The target was a bacterial J domain-containing protein, from a family best known as partners of Hsp70 chaperones. Its site was mostly helical, with nonpolar patches bordered by lysines and arginines.

The target sequence: MRTFDEISAARRVLDLPVTATMREIKSQYRRLLAKWHPDRCSGADQQECAARTREIIAAYKVISRYCSEYEYSFAEDVAQRHLTPEEWWLRRFGNAPMWRDDNGTEE

The starting design, a 75-residue minibinder: SSDKEKLRAMKSELRELAEEAEDETVKQLLEANIDLAEDMIELIEETDEEDMELFQLAYSIVLSFGRRAAAAANQ

Predicted starting complex, target first:
């Protein structure tokens, strides 16, 4: 089982923001593999490049496993958290709207 | 699988070269590549890789590092 510290360290190795899509994660992985590719390493740098590549592969393994094992919720209350602003407004204020048309808000 | 067998063969060759290496820099290079090969073997054994293109990219890079390390040791 992965801890937060392990996931956070892997995120930093991949130079990812605190939120990212799977597409962005794969794109960053590919970029880092290319950056440290053996074709870009000479003599004294070969050990560093291999070590960095090892870190990158290990970090992607941690992140991709976290994503694949993530438990999505399909509960009604979680689904309602994705309400549009209009839907949220109607649920909160539907019976007695608090409303100021001249407050710079579009009607 | 054939990919795992290739990695094990490469790892075995690197280990033999590291045992015989007199140059500490060459020995460290070989050991770094042994570690990299071990991590790739473990990745293959988990068998839950969803993106074969990215897997093949990483696999080919690991083999390339190993070949270069072996070449450096044989100079």
């Amino acid at each position: 089982m992965r801890t937060f510290d392990e996931i956070s360290a892997a995120r930093r190795v991949l130079d990812l923001p605190v939120t990212a899509t799977m597409r962005e994660i794969k794109s960053q992985y590919r970029r880092l593999l290319a950056k440290w590719h053996p074709d870009r390493c000479s003599g004294a740098d070969q050990q560093e490049c291999a070590a960095r590549t090892r870190e990158i592969i290990a970090a992607y393994k941690v992140i991709s496993r976290y994503c694949s094992e993530y438990e999505y919720s399909f509960a009604e209350d979680v689904a309602q958290r994705h309400l549009t602003p209009e839907e949220w407004w109607l649920r909160r204020f539907g019976n007695a709207p608090m409303w100021r048309d001249d407050n710079g808000t579009e009607e | 699988s054939s990919d795992k067998e290739k990695l094990r063969a490469m790892k075995s060759e690197l280990r033999e070269l590291a045992e015989e290496a007199e140059d500490e820099t060459v020995k460290q290079l070989l050991e770094a590549n042994i570690d990299l090969a071990e991590d790739m073997i473990e990745l293959i054994e988990e068998t839950d890789e969803e993106d074969m293109e990215l897997f093949q990219l990483a696999y080919s890079i690991v083999l390339s590092f190993g070949r270069r390390a072996a070449a450096a040791a044989n100079q």

The binder met this site mainly through its second and third helices, and each round edited the best design so far, the current lead. Every structure and every change in binding here was predicted by computation, and none was measured.

Round one combined Glu13Arg and Leu43His. Binder Glu13, in the first helix, had no lasting contact with the target, while Leu43, in a loop, rested against target Lys61. The modelled interaction got much stronger, and both edits were carried forward. Arg13 also stayed off the target, and His43 still lay against Lys61. A polar ring may suit that charged neighbourhood better than leucine, but neither edit could be credited alone.

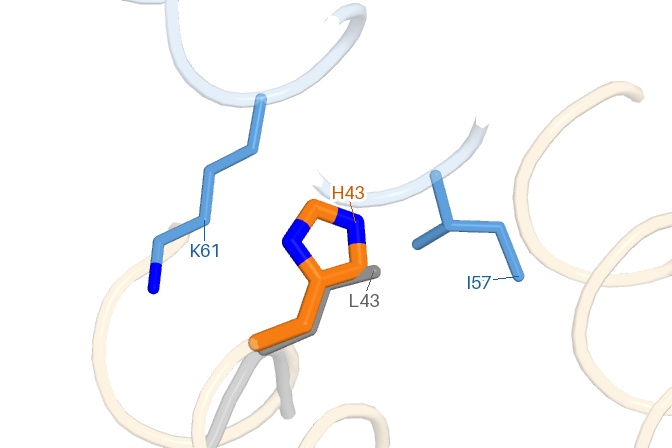
Leu43His beside target Ile57 and Lys61, with the old side chain gray, the new one orange and target residues blue. Only one of the repeated predictions is pictured each time, with dashes for its possible hydrogen bonds; the text counts only contacts that most of the models share.

Round two tried Gln56Lys, at a third-helix position with no regular partner on the target. The design ranked far below the current lead. The lysine found no partner either, so the contacts did not explain the drop.

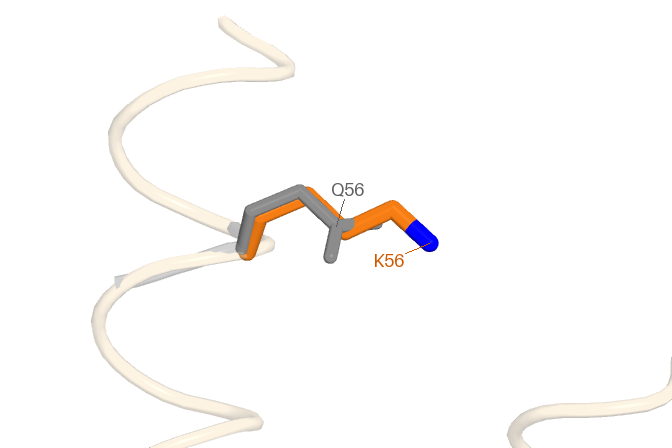
Gln56Lys, with no target residue near enough to draw.

Round three paired Leu36Val with Arg68Asn. On the binder's second helix, Leu36 covered target Ala50, Thr53 and Arg54; on the third, Arg68 touched target Pro38 and formed a salt bridge with target Asp39. The ranking hardly moved, and the current lead stayed. Valine kept leucine's partners, whereas asparagine lost the bridge and only grazed target Pro38 and Gln46. Gains elsewhere, including binder Met40 against target Leu33 and Ile57, may have offset the losses.

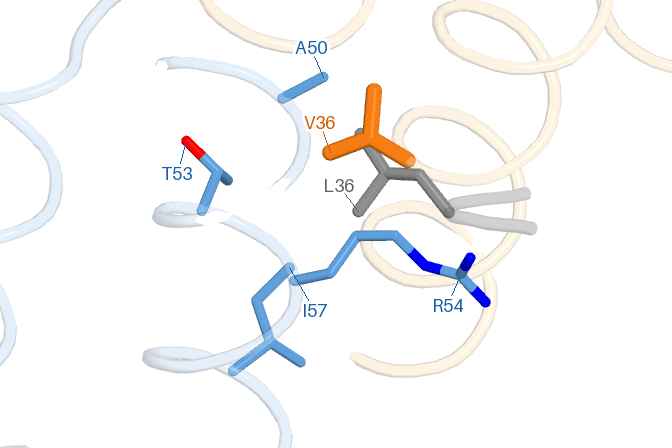
Leu36Val with target Ala50, Thr53, Arg54 and Ile57.

In round four, Glu42Tyr replaced a second-helix glutamate that formed a salt bridge with target Lys61. The modelled interaction got much weaker. Tyrosine made no stable contact, and the bridge from binder Glu46 to the same lysine disappeared too. Acidic partners for that positive charge probably mattered in this pose.

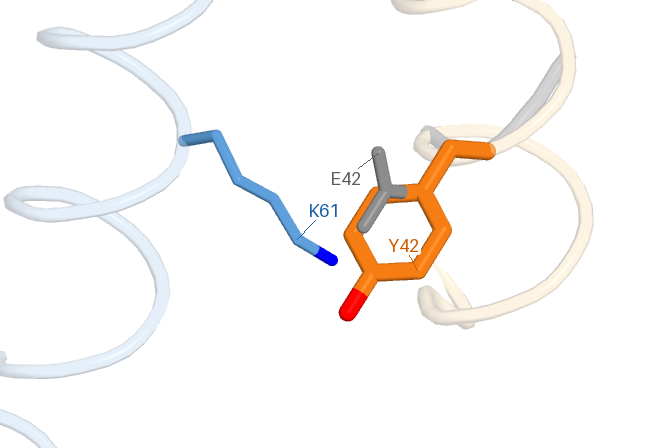
Glu42Tyr and target Lys61.

Round five brought Ser64Asp, where the third helix just brushed target Pro38. This design ranked lower than the current lead. The aspartate settled against the proline but also came near target Asp39, and repulsion between the negative charges likely outweighed the added contact.

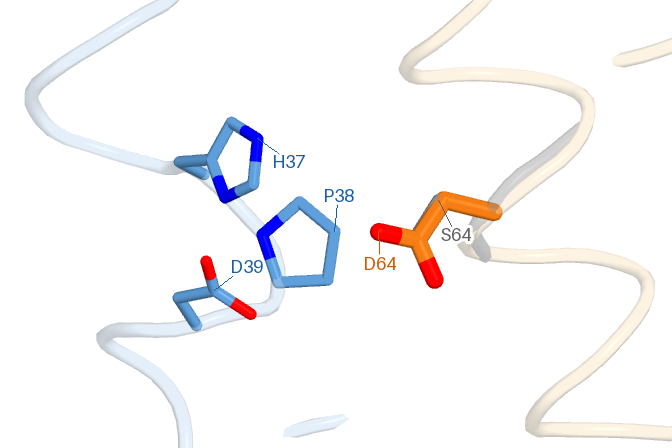
Ser64Asp near target His37, Pro38 and Asp39.

The edit in round six was Leu29Phe, at a second-helix leucine lying against target Gln46 and Gln47. It weakened the modelled interaction. Phenylalanine met the same glutamines, so the larger, stiffer side chain apparently added bulk without finding anything new to cover.

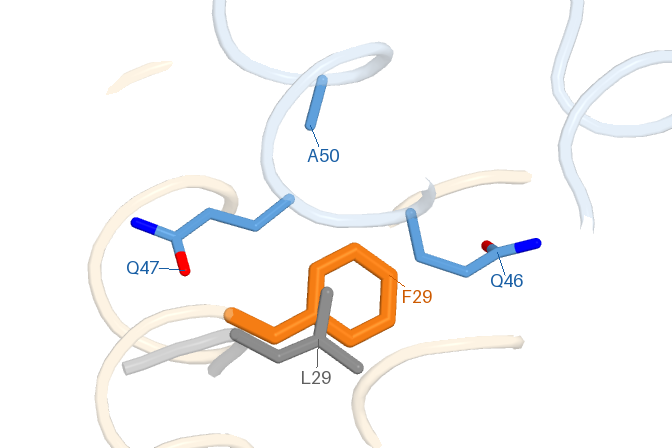
Leu29Phe with target Gln46, Gln47 and Ala50.

Round seven tested Phe65Met on the third helix, where the binder's ring sat among target Pro38, Cys49, Ala50 and Thr53. The ranking fell. Methionine reached all the same residues, suggesting that a flat, rigid ring filled this largely nonpolar patch better than a flexible chain.

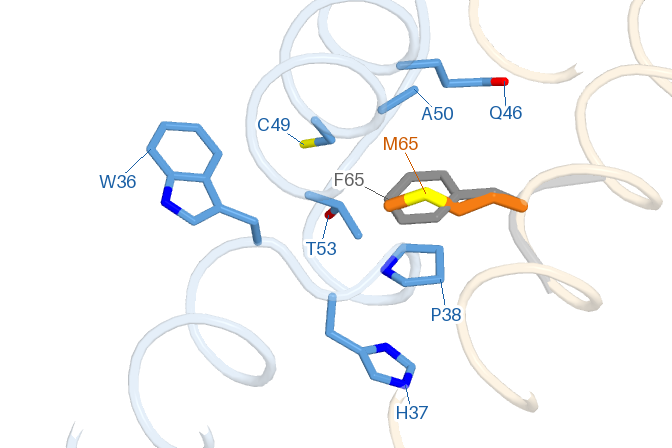
Phe65Met among target residues including Pro38, Cys49, Ala50 and Thr53.

With Leu36Ser, round eight returned to the leucine over target Ala50, Thr53 and Arg54. The modelled interaction came out weaker. Serine hydrogen-bonded to the backbone of Ala50 but let go of Thr53, and farther away binder Asp51 lost its salt bridge to target Lys26. The new bond probably could not repay the lost nonpolar surface.

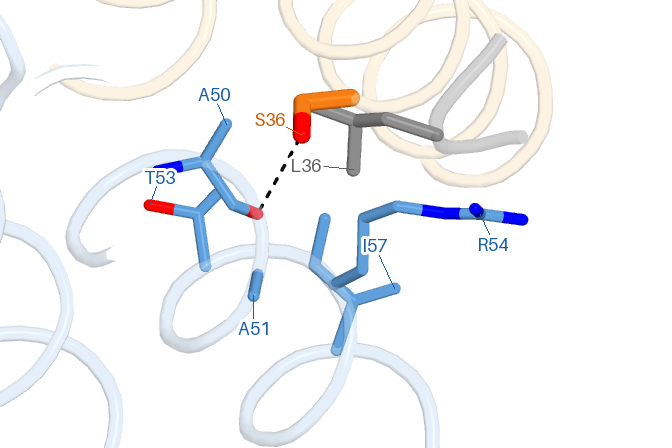
Leu36Ser beside target Ala50, Ala51, Thr53, Arg54 and Ile57.

Round nine combined Leu29Phe with Glu50Arg. Binder Leu29 lay against target Gln46 and Gln47, and Glu50, early in the third helix, skimmed target Tyr60. The pair ranked below the current lead. Phenylalanine again kept the glutamines, while arginine held no lasting contact. Since Leu29Phe had ranked lower by itself, it may have accounted for this result, and the arginine offered no rescue.

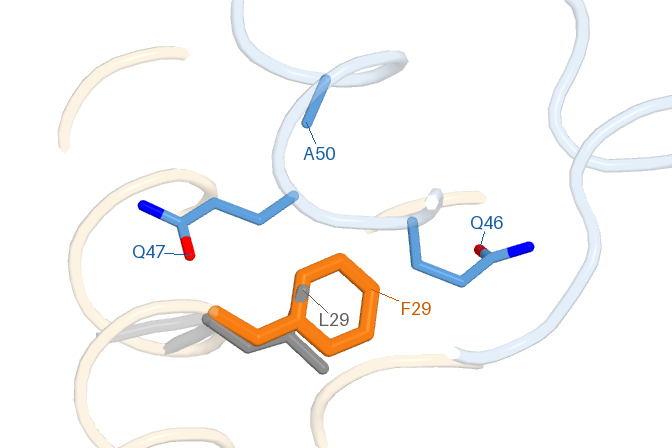
The Leu29Phe edit of this pair, with target Gln46, Gln47 and Ala50.

Round ten introduced Ile61Pro in the middle of the third helix, where isoleucine leaned on target Leu33 and His37. Predicted binding weakened. Proline touched target His37 and Pro38, and both it and binder Leu57 were out of contact with target Leu33. Proline lacks the backbone hydrogen that a helix uses for bonding, so strain may have compounded the lost packing.

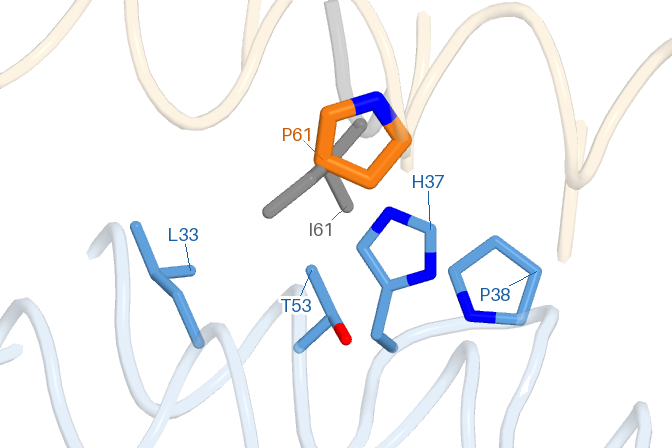
Ile61Pro with target Leu33, His37, Pro38 and Thr53.

Ala58Leu and Ser64Ala came together in round eleven. These third-helix residues touched target Ile57 and, faintly, target Pro38, respectively. The design ranked far lower. Leu58 met target Leu33 instead, Ala64 rested on Pro38, and binder Asp35 and Leu36 lost their packing against target Arg54. The bulkier leucine may have wedged the surfaces out of register, although neither edit was tested alone.

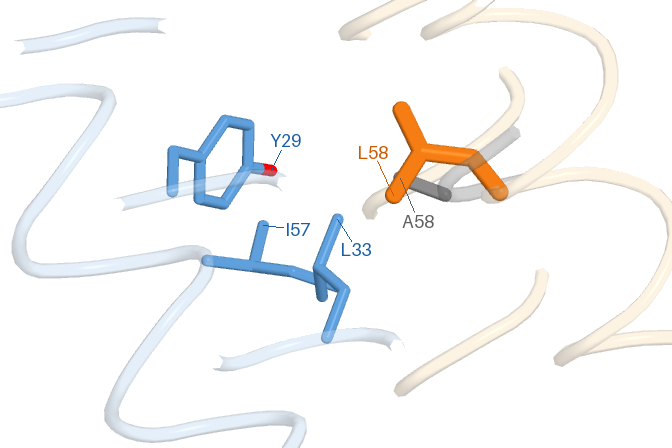
Ala58Leu near target Tyr29, Leu33 and Ile57.

Round twelve made the edit Ala32Ser, at a second-helix position in glancing contact with target Gln47. The modelled interaction got weaker. Serine touched that glutamine just as lightly, leaving no clear explanation in the contacts.

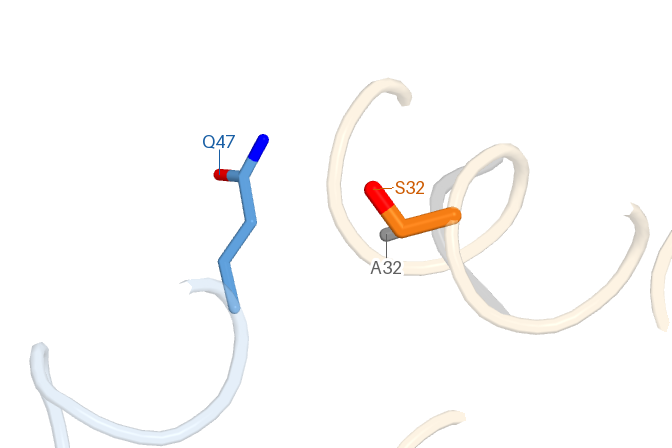
Ala32Ser and target Gln47.

Round thirteen tried Leu54Ala, at a third-helix leucine nestled against target Lys26, Tyr29 and Arg30. The ranking dropped steeply. Alanine kept Tyr29 and picked up target Tyr60, but no longer reached the lysine or arginine. Those residues have long hydrocarbon stems beneath their charges, and leucine's reach was probably needed to cover them.

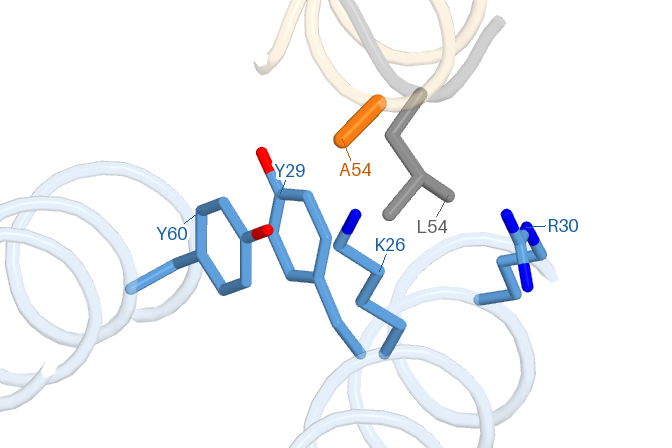
Leu54Ala among target Lys26, Tyr29, Arg30 and Tyr60.

In round fourteen, Asn33Glu accompanied Glu53Leu. Binder Asn33, on the second helix, grazed target Ala50, and Glu53, on the third, made only slight contact with target Arg30 in the current lead. This design ranked far lower. It could not be placed reliably on the target, so there were no trustworthy contacts to interpret and no way to divide the blame.

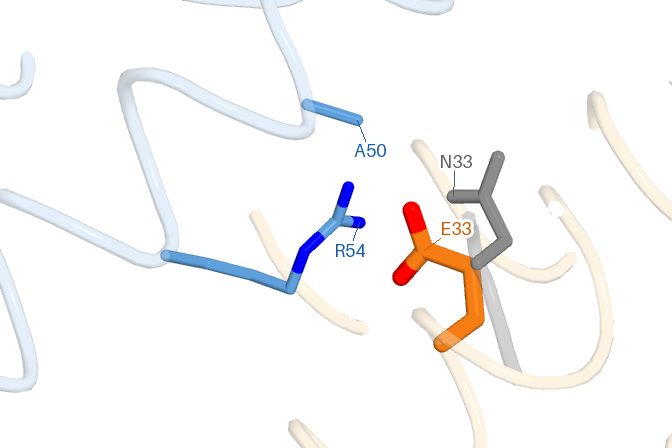
Asn33Glu with target Ala50 and Arg54.

Round fifteen used Leu36Ile, exchanging the leucine on target Ala50, Thr53 and Arg54 for its isomer. The modelled interaction became much weaker. Isoleucine retained Thr53 and Arg54 but lost Ala50. Branching near the backbone was unlikely to be the whole reason, because valine shares it and had been tolerated alongside Arg68Asn. Exact shape seemed to matter, though the small contact change hardly explained so large a fall.

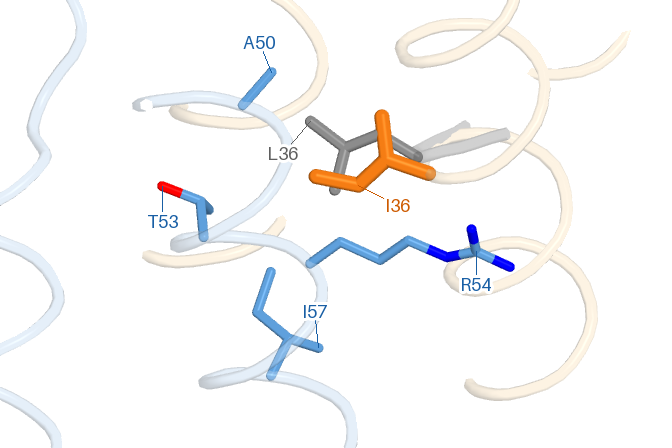
Leu36Ile beside target Ala50, Thr53, Arg54 and Ile57.

Round sixteen tried Asn33Leu, at the second-helix asparagine that brushed target Ala50. The design ranked far higher and became the current lead. The new leucine lay against target Ile57, and the whole pose shifted. Binder Thr25 gained a hydrogen bond to target Gln47 and packing against target Ala50 and Ala51, while binder Leu29 left the target's glutamines and binder Asp35 left target Arg54. Pairing leucine with a nonpolar isoleucine plausibly favored this new seating, with benefits spread along the helix.

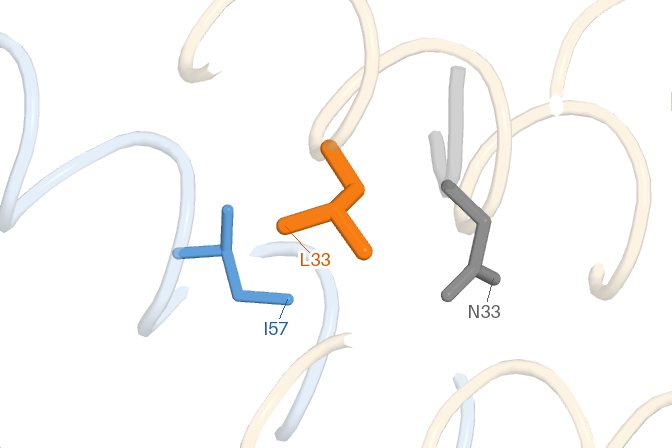
Asn33Leu and target Ile57, with the old binder laid onto the new pose.

Round seventeen applied Thr25Glu and Leu29Ala to that lead. Binder Thr25 held target Gln47, Ala50 and Ala51, and Leu29 now covered target Ala50, Thr53 and Arg54. Predicted binding was essentially unchanged, and neither edit was kept. Glu25 retained only packing against Gln47, and Ala29 only against Arg54. New contacts may have compensated, as binder Gln28 hydrogen-bonded to target Arg54 and binder Ala32 met target Ile57.

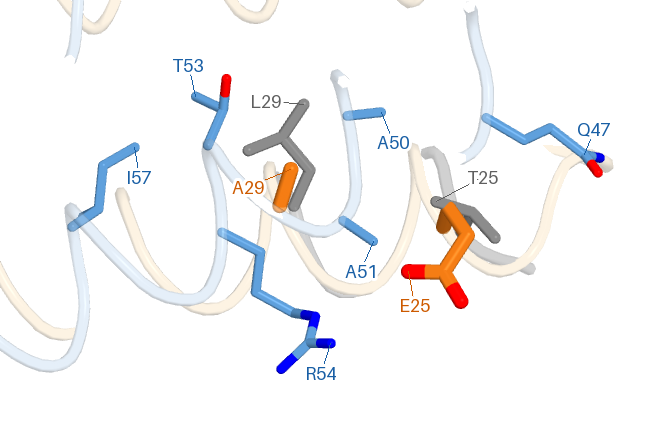
Thr25Glu and Leu29Ala with target Gln47, Ala50, Ala51, Thr53, Arg54 and Ile57.

The best design overall was the one from round sixteen, carrying Glu13Arg, Asn33Leu and Leu43His. It ranked far above the start, and its interface was predicted with confidence.

Its sequence: SSDKEKLRAMKSRLRELAEEAEDETVKQLLEALIDLAEDMIEHIEETDEEDMELFQLAYSIVLSFGRRAAAAANQ

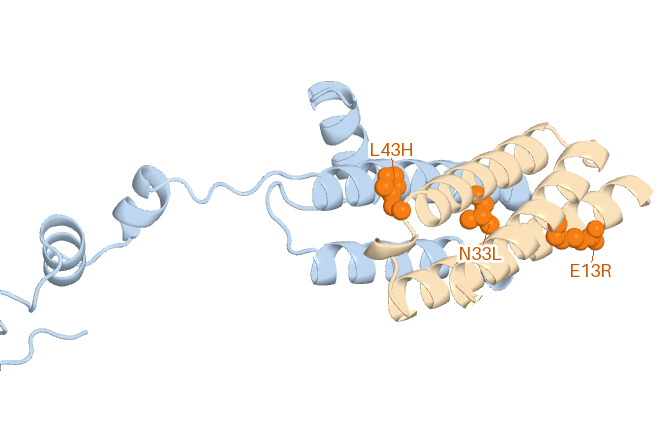
The final complex, with the target pale blue, the binder pale orange and the side chains changed from the start as orange spheres.

So what did this target want from a binder? The predictions favored a closely fitted nonpolar core. On the binder's second helix, that meant leucines at 33 and 36, both finally against target Ile57. On the third, it meant Leu54 across target Lys26, Tyr29 and Arg30, Ile61 on target Leu33 and His37, and an aromatic Phe65 between target Pro38 and Thr53.

Around that core, the favored design supplied complementary polar groups. Binder Asp48, Glu50 and Asp51 faced the target's Lys26 and Arg30 patch, while binder Asp39, His43 and Glu46 engaged target Arg65. Binder positions 25, 29 and 68 contributed contacts but tolerated some paired edits.

The predictions argued against shrinking binder Leu54, putting serine or isoleucine at 36, phenylalanine at 29, methionine at 65 or proline at 61, trading the acid at 42 for tyrosine, or adding an acid at 64 beside target Asp39. Bulk at 58 was suspect, and lysine at 56 and serine at 32 were disfavored for unclear reasons. All of those warnings came from before the pose shifted, so they applied less certainly to the final arrangement.